An antibody approaching this site on a bacterial HMA domain-containing protein faced two kinds of chemistry side by side. One was the exposed edge of a β-sheet, with backbone groups available for hydrogen bonding and acidic side chains nearby. The other was a helix that began with glycines, offering little to grip, and then presented a positively charged arginine.

Target sequence: MADAYKVDGMTCGGCARSVSNAIIKAAPDAAVTVDLATGTVLVDGGIPAELVRQAVETAGFDFGGVAG

Starting antibody Fv: VH: QVQLVQSGAEVKKPGASVKVSCKASGYNFTRGYIHWVRQAPGQGLEWMGYIIPVLDSTDYHQNFKDRVTMTRDTSISTAYMELSRLRSDDTAVYYCARDNGETPDGRYEVIWGQGTTVTVSS VL: DIVMSQSPSSLSASVGDRVTITCKSSQSLYYSDEGPNDLAWYQQKPGKSPKLLIYWASTRASGVPDRFSGSGSGTDFTLTISSLQPEDFATYYCQQEYIGYTFGQGTKLEIK

Co-folded model of the target and the binder:
Amino acid sequence: MADAYKVDGMTCGGCARSVSNAIIKAAPDAAVTVDLATGTVLVDGGIPAELVRQAVETAGFDFGGVAG
Amino acid sequence: QVQLVQSGAEVKKPGASVKVSCKASGYNFTRGYIHWVRQAPGQGLEWMGYIIPVLDSTDYHQNFKDRVTMTRDTSISTAYMELSRLRSDDTAVYYCARDNGETPDGRYEVIWGQGTTVTVSS
Amino acid sequence: DIVMSQSPSSLSASVGDRVTITCKSSQSLYYSDEGPNDLAWYQQKPGKSPKLLIYWASTRASGVPDRFSGSGSGTDFTLTISSLQPEDFATYYCQQEYIGYTFGQGTKLEIK
């Protein structure tokens, strides 16, 4: 089951790929879908939220916590 | 393995609405994007928008934002595109396409439905 | 919108020819050295759905023959078919995926 997170500052496909790559680098079994319209990042693979947060911030974006 | 099967051809009058379905099989329907793309006769491809099925979240191209609604029913792995207030220049083949997002194997796939012809004529 | 302009709009070629199609975007698709350019190439035959050939500017999709290659960065992108085969006569589209998902107007490749 995928977990959803808010990520602020993503404005283009390049931003989305940068975030996705950072998450997969930190968690190689993850699958990632990015919704640029809402700033939501879906992470499938049972990845801990703290690992996702670290990856997002390393990529240079603001982690906004678990999304609804 | 992955398949998208769309509903049949439609003939509509100006002012009506059309709703095209796109039934998915062979993958986890809640993963990735479903895009809608149309192609008028003799013309190029025109991106209309996408839905992310697990979120029920959409992003519409500005040209369609006022008239398009994209939905899904996850229980039957089906996406829908509804276009309202049809005009003759909405005559086109409408495609759904599944985009698998970012995956661990790094392979990007886009699988297309067979297309649905919508004809709008008075 | 990012406008994608393809050149030429059509061309005629013979089996065995080397064919080059270009695509220019109205703004750069480059994000960083670590991110790929968000540019795809599609092939479409009459009466058929489009087929993905190249993604991230230069990566061949699964099952696509070696004769197809993509190159370019920023605003200028090229699809090359190194030795044209009979099944390659089709219309080719570039698509940017950087902001939105807009397509070029297409390049029709016909047999000479």
């Amino acid at each position: 089951m995928a977990d959803a997170y808010k990520v602020d500052g993503m404005t283009c496909g390049g931003c989305a790929r940068s975030v996705s790559n950072a998450i997969i680098k930190a968690a190689p079994d993850a699958a990632v879908t990015v919704d640029l319209a809402t700033g939501t990042v879906l992470v499938d693979g049972g990845i801990p939220a703290e690992l996702v947060r670290q990856a997002v911030e390393t990529a240079g974006f603001d982690f906004g916590g678990v999304a609804g | 393995q992955v398949q998208l099967v769309q509903s049949g051809a439609e003939v509509k009058k100006p002012g009506a609405s059309v709703k095209v379905s796109c039934k998915a099989s062979g993958y986890n329907f809640t993963r990735g994007y479903i895009h809608w793309v149309r192609q008028a006769p003799g013309q190029g491809l025109e991106w209309m928008g996408y839905i992310i099925p697990v979120l029920d979240s959409t992003d519409y191209h500005q040209n369609f934002k006022d008239r398009v609604t994209m939905t899904r029913d996850t229980s039957i792995s089906t996406a829908y595109m509804e276009l309202s207030r049809l005009r003759s220049d909405d005559t086109a083949v409408y495609y759904c396409a599944r985009d698998n997002g970012e995956t661990p194997d790094g392979r990007y796939e886009v699988i297309w439905g067979q297309g649905t012809t919508v004809t709008v004529s008075s | 919108d990012i406008v994608m302009s393809q050149s030429p709009s059509s061309l005629s070629a013979s089996v065995g020819d080397r064919v080059t199609i270009t695509c220019k975007s109205s703004q750069s698709l480059y994000y960083s050295d670590e991110g790929p350019n968000d540019l795809a190439w599609y092939q479409q035959k009459p009466g058929k759905s489009p087929k993905l050939l190249i993604y991230w500017a230069s990566t061949r999709a699964s099952g696509v023959p070696d004769r197809f290659s993509g190159s370019g960065s920023g605003t200028d992108f090229t699809l090359t078919i190194s030795s044209l085969q009979p099944e390659d006569f089709a219309t080719y589209y570039c698509q940017q995926e950087y902001i939105g998902y807009t397509f070029g107007q297409g390049t029709k490749l016909e047999i000479k």

All structures and binding effects described here came from computer models, and none is an experimental result. Antibody residues carry H: for the heavy chain or L: for the light chain, while target residues have no prefix. Numbering runs sequentially along each chain and follows no antibody scheme. Each design was compared with the parent sequence, meaning the best one up to that point, and its swaps were carried forward only if it came out ahead.

The first design combined H:I52T with L:I99V and was predicted to bind more weakly. In the parent sequence, H:I52 in CDR-H2 lay against T33 and D35 on the sheet, and L:I99 in CDR-L3 rested on C12. Both swaps removed nonpolar surface, a plausible cost, but the new complex could not be modelled reliably enough to check.

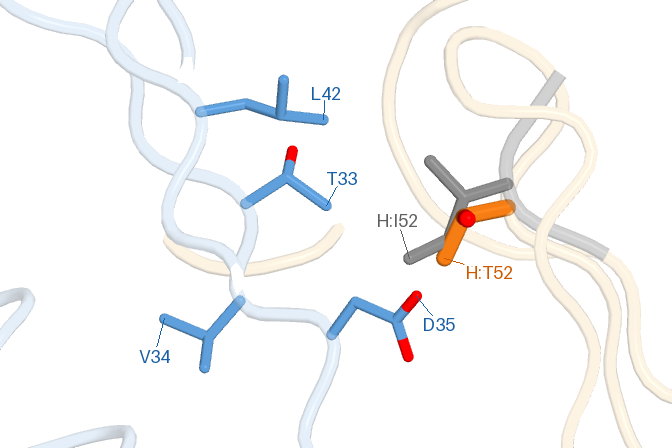
H:I52T beside T33, V34, D35 and L42, with the old side chain in gray, the new one in orange and target residues in blue. Each close-up shows one of several predicted models, with close polar atoms joined by dashes; the discussion ignores those that don't recur across predictions.

Together, H:R31I and H:L55R were predicted to be harmless, with no gain. In CDR-H1, isoleucine replaced a salt bridge to D44 with packing against A31 and D44. In CDR-H2, the new arginine kept the leucine's contacts with T40 and L42, left D35 and hydrogen-bonded to the backbone of G68. Losses and gains may have cancelled.

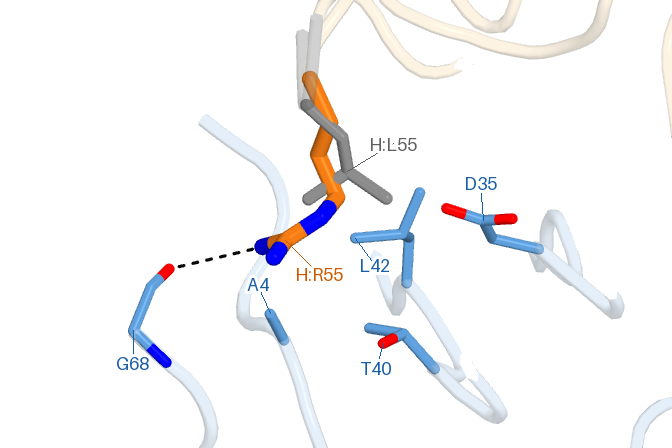
H:L55R among A4, D35, T40, L42 and G68.

With H:G32L and L:I99L, predicted binding was about the same. Leucine at H:32 only grazed T33, as glycine had, while L:L99 left C12 and brushed T11. Nearby, T33 gained a hydrogen bond from H:R31 and lost its packing with H:I52.

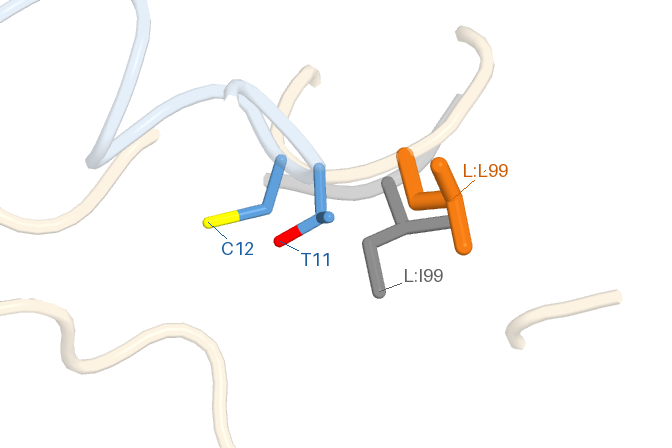
L:I99L next to T11 and C12.

The pair H:L55T and L:Y31V was inferior by the score. H:L55 had covered D35, T40 and L42, and the ring of L:Y31 in CDR-L1 had spread across C12, G14, C15 and S18. Shorter, branched side chains might have reached less of either surface, although no dependable structure emerged to show it.

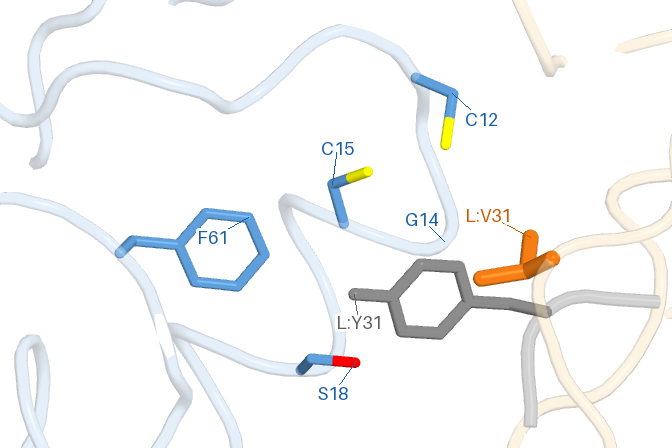
L:Y31V with C12, G14, C15, S18 and F61.

Two CDR-L1 swaps, L:Y31F and L:D38G, were predicted to diminish binding. Phenylalanine retained the aromatic ring, but glycine removed a carboxylate that had formed a salt bridge with R17 and a hydrogen bond with the G14 backbone. That looked like the greater chemical loss, though the swaps were not separated and the antibody's placement was uncertain.

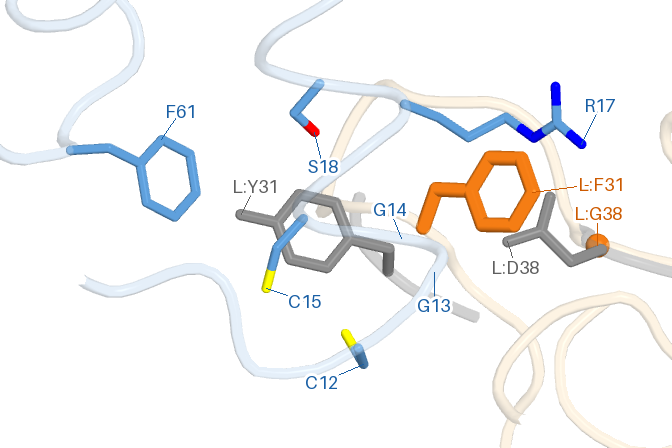
L:Y31F and L:D38G near C12, G13, G14, C15, R17 and S18.

A design carrying H:S57N and L:D38W was predicted to bind more weakly, again without a trustworthy model of the complex. The small H:S57 had hydrogen-bonded to D35, and asparagine may have fitted that space less well. Tryptophan put a large neutral ring where aspartate had complemented R17. Either change could have been responsible.

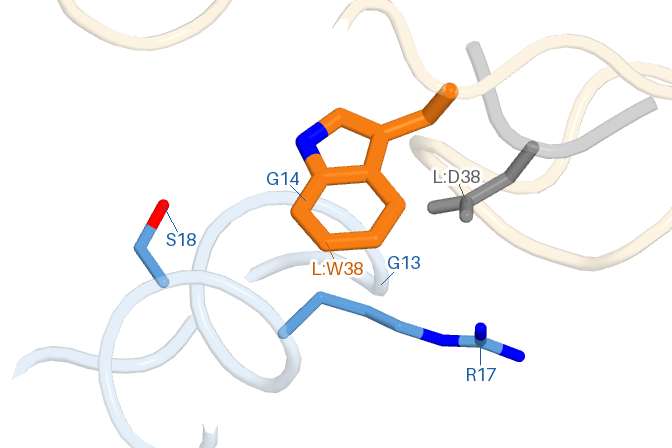
L:D38W beside G13, G14, R17 and S18.

In CDR-H3, H:E102A and H:T103V were predicted to boost binding, and both entered the parent sequence. Alanine gave up the glutamate's salt bridge to R17 and its packing on S20 and V32, yet kept the backbone-to-backbone hydrogen bond with V32. Valine, like threonine, made only glancing contact around I24 and A30. Perhaps a small residue at H:102 let the loop meet the sheet edge more comfortably, although neither swap was tested alone.

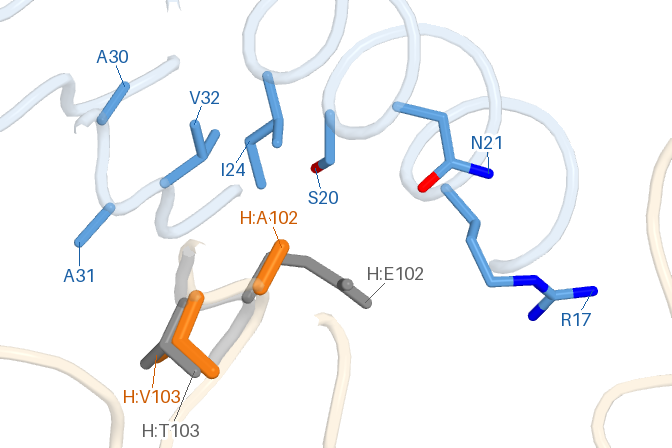
H:E102A and H:T103V among R17, S20, I24, A30, A31 and V32.

The single swap L:E34D left predicted binding essentially unchanged. Neither acid made a lasting contact with the target from this CDR-L1 position, so shortening the side chain had little to alter.

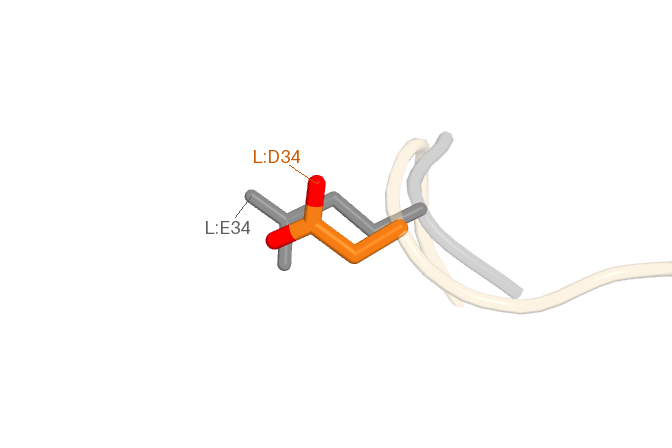
L:E34D, with no target residue close enough to be drawn.

Next came H:R31N with L:E97Q, which was superior by the score and became the parent sequence. Asparagine lost the salt bridge to D44 but stayed against A31, hydrogen-bonded to its backbone and reached L42. In CDR-L3, glutamine kept a faint contact with G13 and added another with R17. A short amide plausibly suited the exposed strand, but removing the light-chain charge may also have contributed.

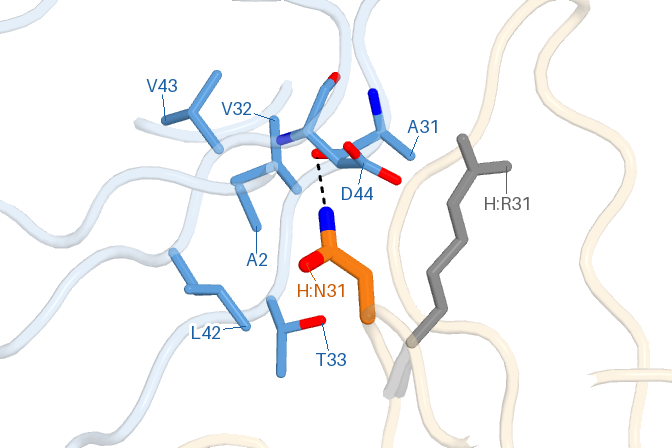
H:R31N with A31, T33, L42 and D44.

On its own, H:A102L was predicted to bind far more weakly. The backbone hydrogen bond to V32 survived, and leucine added packing against S20, N21 and I24. The extra contact apparently came at a price, most likely crowding between the loop and the helix.

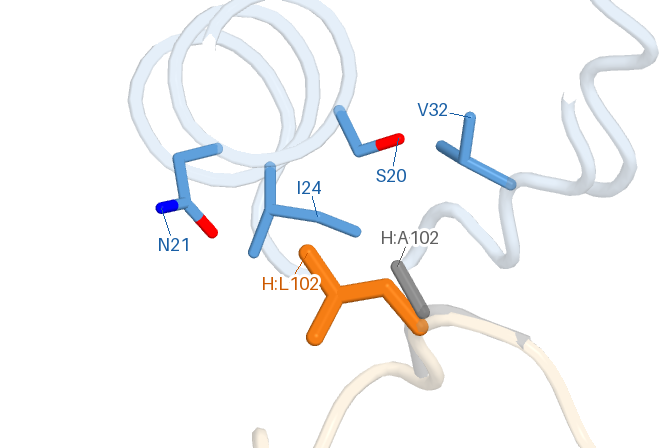
H:A102L beside S20, N21, I24 and V32.

Combining H:P104N with L:Y31D made little difference to predicted binding. Proline had lain along P28 through A31, whereas asparagine met I24 and P28. Aspartate reduced the tyrosine's broad footprint to a slight touch on G14, and L:Y98 lost its C12 contact and G13 backbone bond. New packing by H:V103 on A31 and L:Y98 on G14 may have compensated.

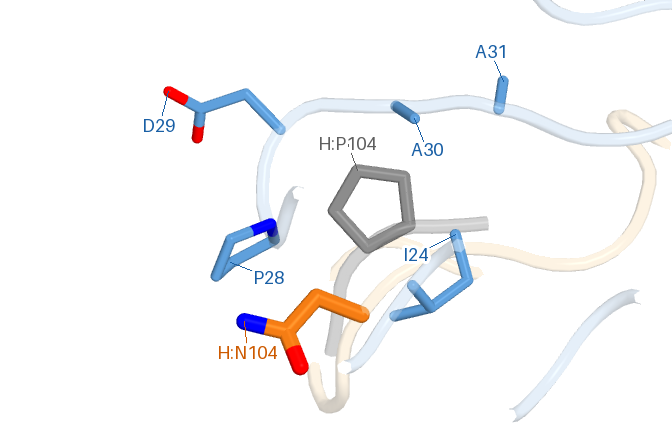
H:P104N near I24, P28, D29, A30 and A31.

After H:A102P, predicted binding was much weaker. Proline has no backbone NH to donate, and the hydrogen bond with V32 disappeared. The residue instead leaned on R17 and S20, forming a backbone hydrogen bond to the latter, while H:P104 exchanged D29 and A30 for I24. This suggested a loop that had slipped from the strand toward the helix.

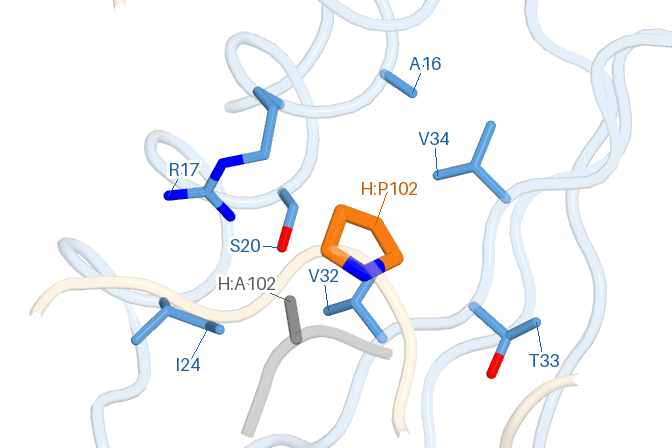
H:A102P among R17, S20, I24, V32 and V34.

The design with H:V103T and L:P36L was predicted to bind more tightly, and both swaps were kept. The restored threonine made the same light contacts as valine, and leucine in CDR-L1 touched R17 less than proline had. The clearer change was nearby, where L:E34 now hydrogen-bonded to S18 and N21 and took over packing on S18 from L:Y31. Removing proline may have freed the loop to turn toward the helix, though the pairing left the credit unresolved.

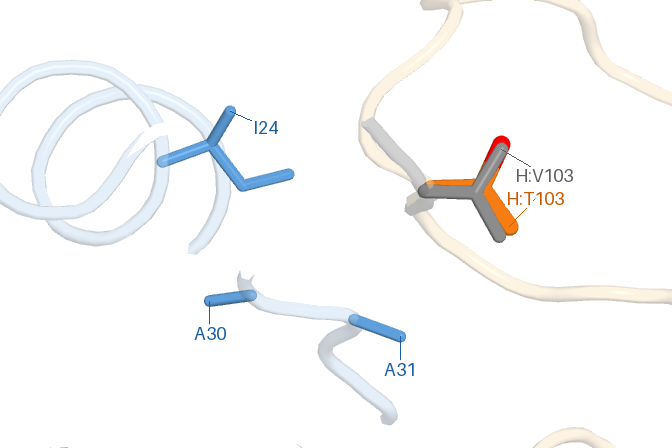
H:V103T next to I24, A30 and A31.

Introducing H:G32E with H:I52V was predicted to be very harmful. By this stage the backbone of H:G32 hydrogen-bonded to T33, while H:I52 sat against T33 and D35. Glutamate added bulk and negative charge near an acidic sheet, and valine shortened a packing side chain. With no reliable arrangement of the complex, both explanations remained tentative.

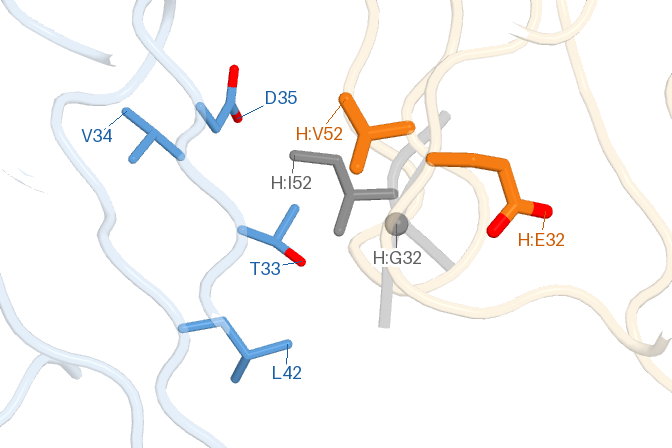
H:I52V and H:G32E with T33, V34, D35 and L42.

Tested alone, H:G32H was far inferior by the score. Histidine held no stable contact with the target, and the backbone hydrogen bond to T33 passed to H:N31. H:I52 also came away from T33, and H:P104 from A31. Bulk alone was an incomplete explanation, since leucine had been tolerated earlier in a paired design. Glycine may have mattered more once its backbone was bonded to T33.

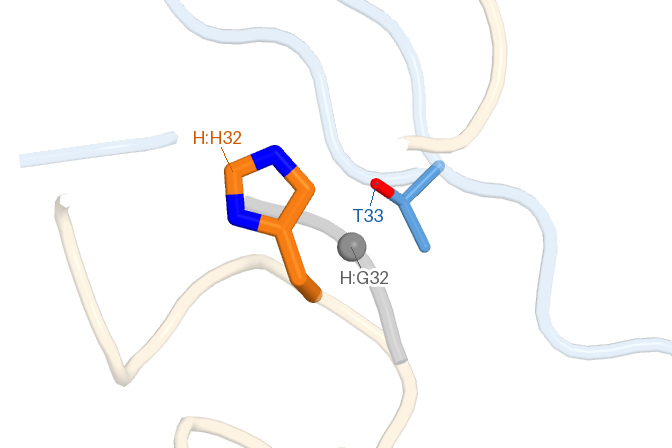
H:G32H beside T33.

L:E34D was then tried on the updated parent sequence, where it was predicted to be helpful and was carried forward. Aspartate traded the glutamate's contacts with S18 and N21 for a salt bridge to R17. L:Y31 returned to S18, while H:P104 lost A31. The same swap had been neutral when this position made no steady contact, so its value probably depended on the intervening changes, most plausibly the neighboring L:P36L.

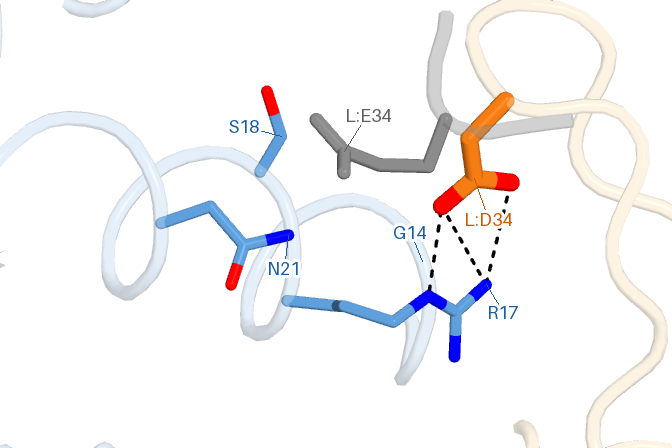
L:E34D near G14, R17, S18 and N21.

H:D59S together with L:N37S came out about level by the score. Serine at H:59 loosened the contact with A37, and neither residue at L:37 consistently engaged the target. Neither original side chain appeared essential.

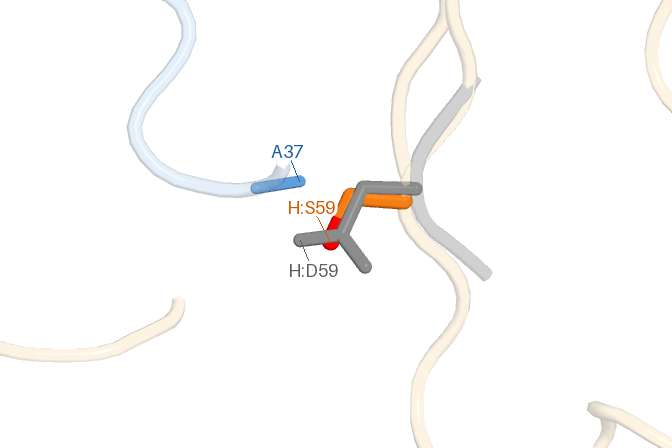
H:D59S next to A37.

For H:Y33M with L:Q97N, predicted binding hardly moved. Methionine only skimmed T33 and V34, losing the tyrosine's packing and its hydrogen bond to the V34 backbone. Asparagine brushed G13 just as glutamine had. The contacts did not explain why losing the tyrosine cost so little.

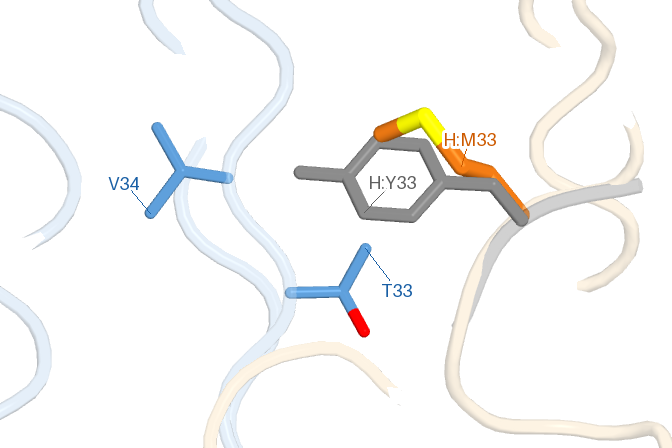
H:Y33M beside T33 and V34.

The best design overall carried H:R31N, H:E102A, L:E34D, L:P36L and L:E97Q. It was predicted to bind far more tightly than the starting antibody, and its interface was modelled with confidence.

Final sequence: VH: QVQLVQSGAEVKKPGASVKVSCKASGYNFTNGYIHWVRQAPGQGLEWMGYIIPVLDSTDYHQNFKDRVTMTRDTSISTAYMELSRLRSDDTAVYYCARDNGATPDGRYEVIWGQGTTVTVSS VL: DIVMSQSPSSLSASVGDRVTITCKSSQSLYYSDDGLNDLAWYQQKPGKSPKLLIYWASTRASGVPDRFSGSGSGTDFTLTISSLQPEDFATYYCQQQYIGYTFGQGTKLEIK

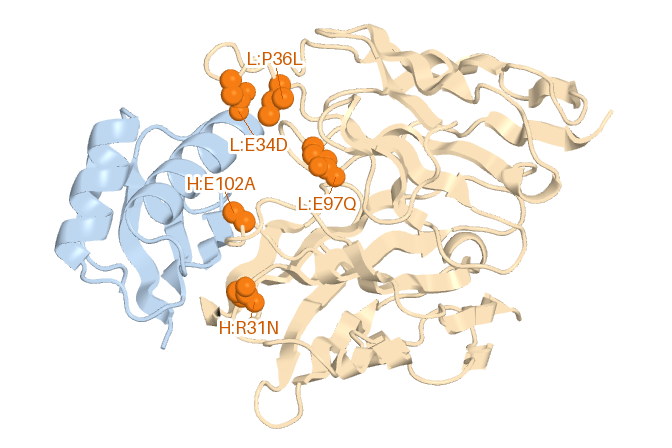
The whole final complex, with the target in pale blue, the antibody in pale orange and side chains that differ from the start as orange spheres.

Along the sheet edge, the predictions favored small residues that allowed backbone hydrogen bonds: alanine at H:102 against V32 and, in the later parent sequence, glycine at H:32 against T33. Asparagine at H:31 sat beside them on A31, although its benefit was seen only together with L:E97Q. On the sheet face, the best design retained nonpolar packing from H:I52, H:V54 and H:L55, with the hydroxyls of H:Y50 and H:S57 serving D35. At the helix, the predictions favored short acids at L:34 and L:38 around R17, with L:L36 and L:W56 packed against that arginine and CDR-L3 covering C12.

The clearest things to avoid were leucine or proline at H:102 and histidine at H:32. Designs that shortened H:I52 or replaced L:D38 also fell behind, always with a second swap present. By contrast, the tyrosines at H:33 and L:31 could be replaced in some pairings at little predicted cost. For this target, the models seemed to reward a close backbone fit and well-placed negative charge more than sheer contact area.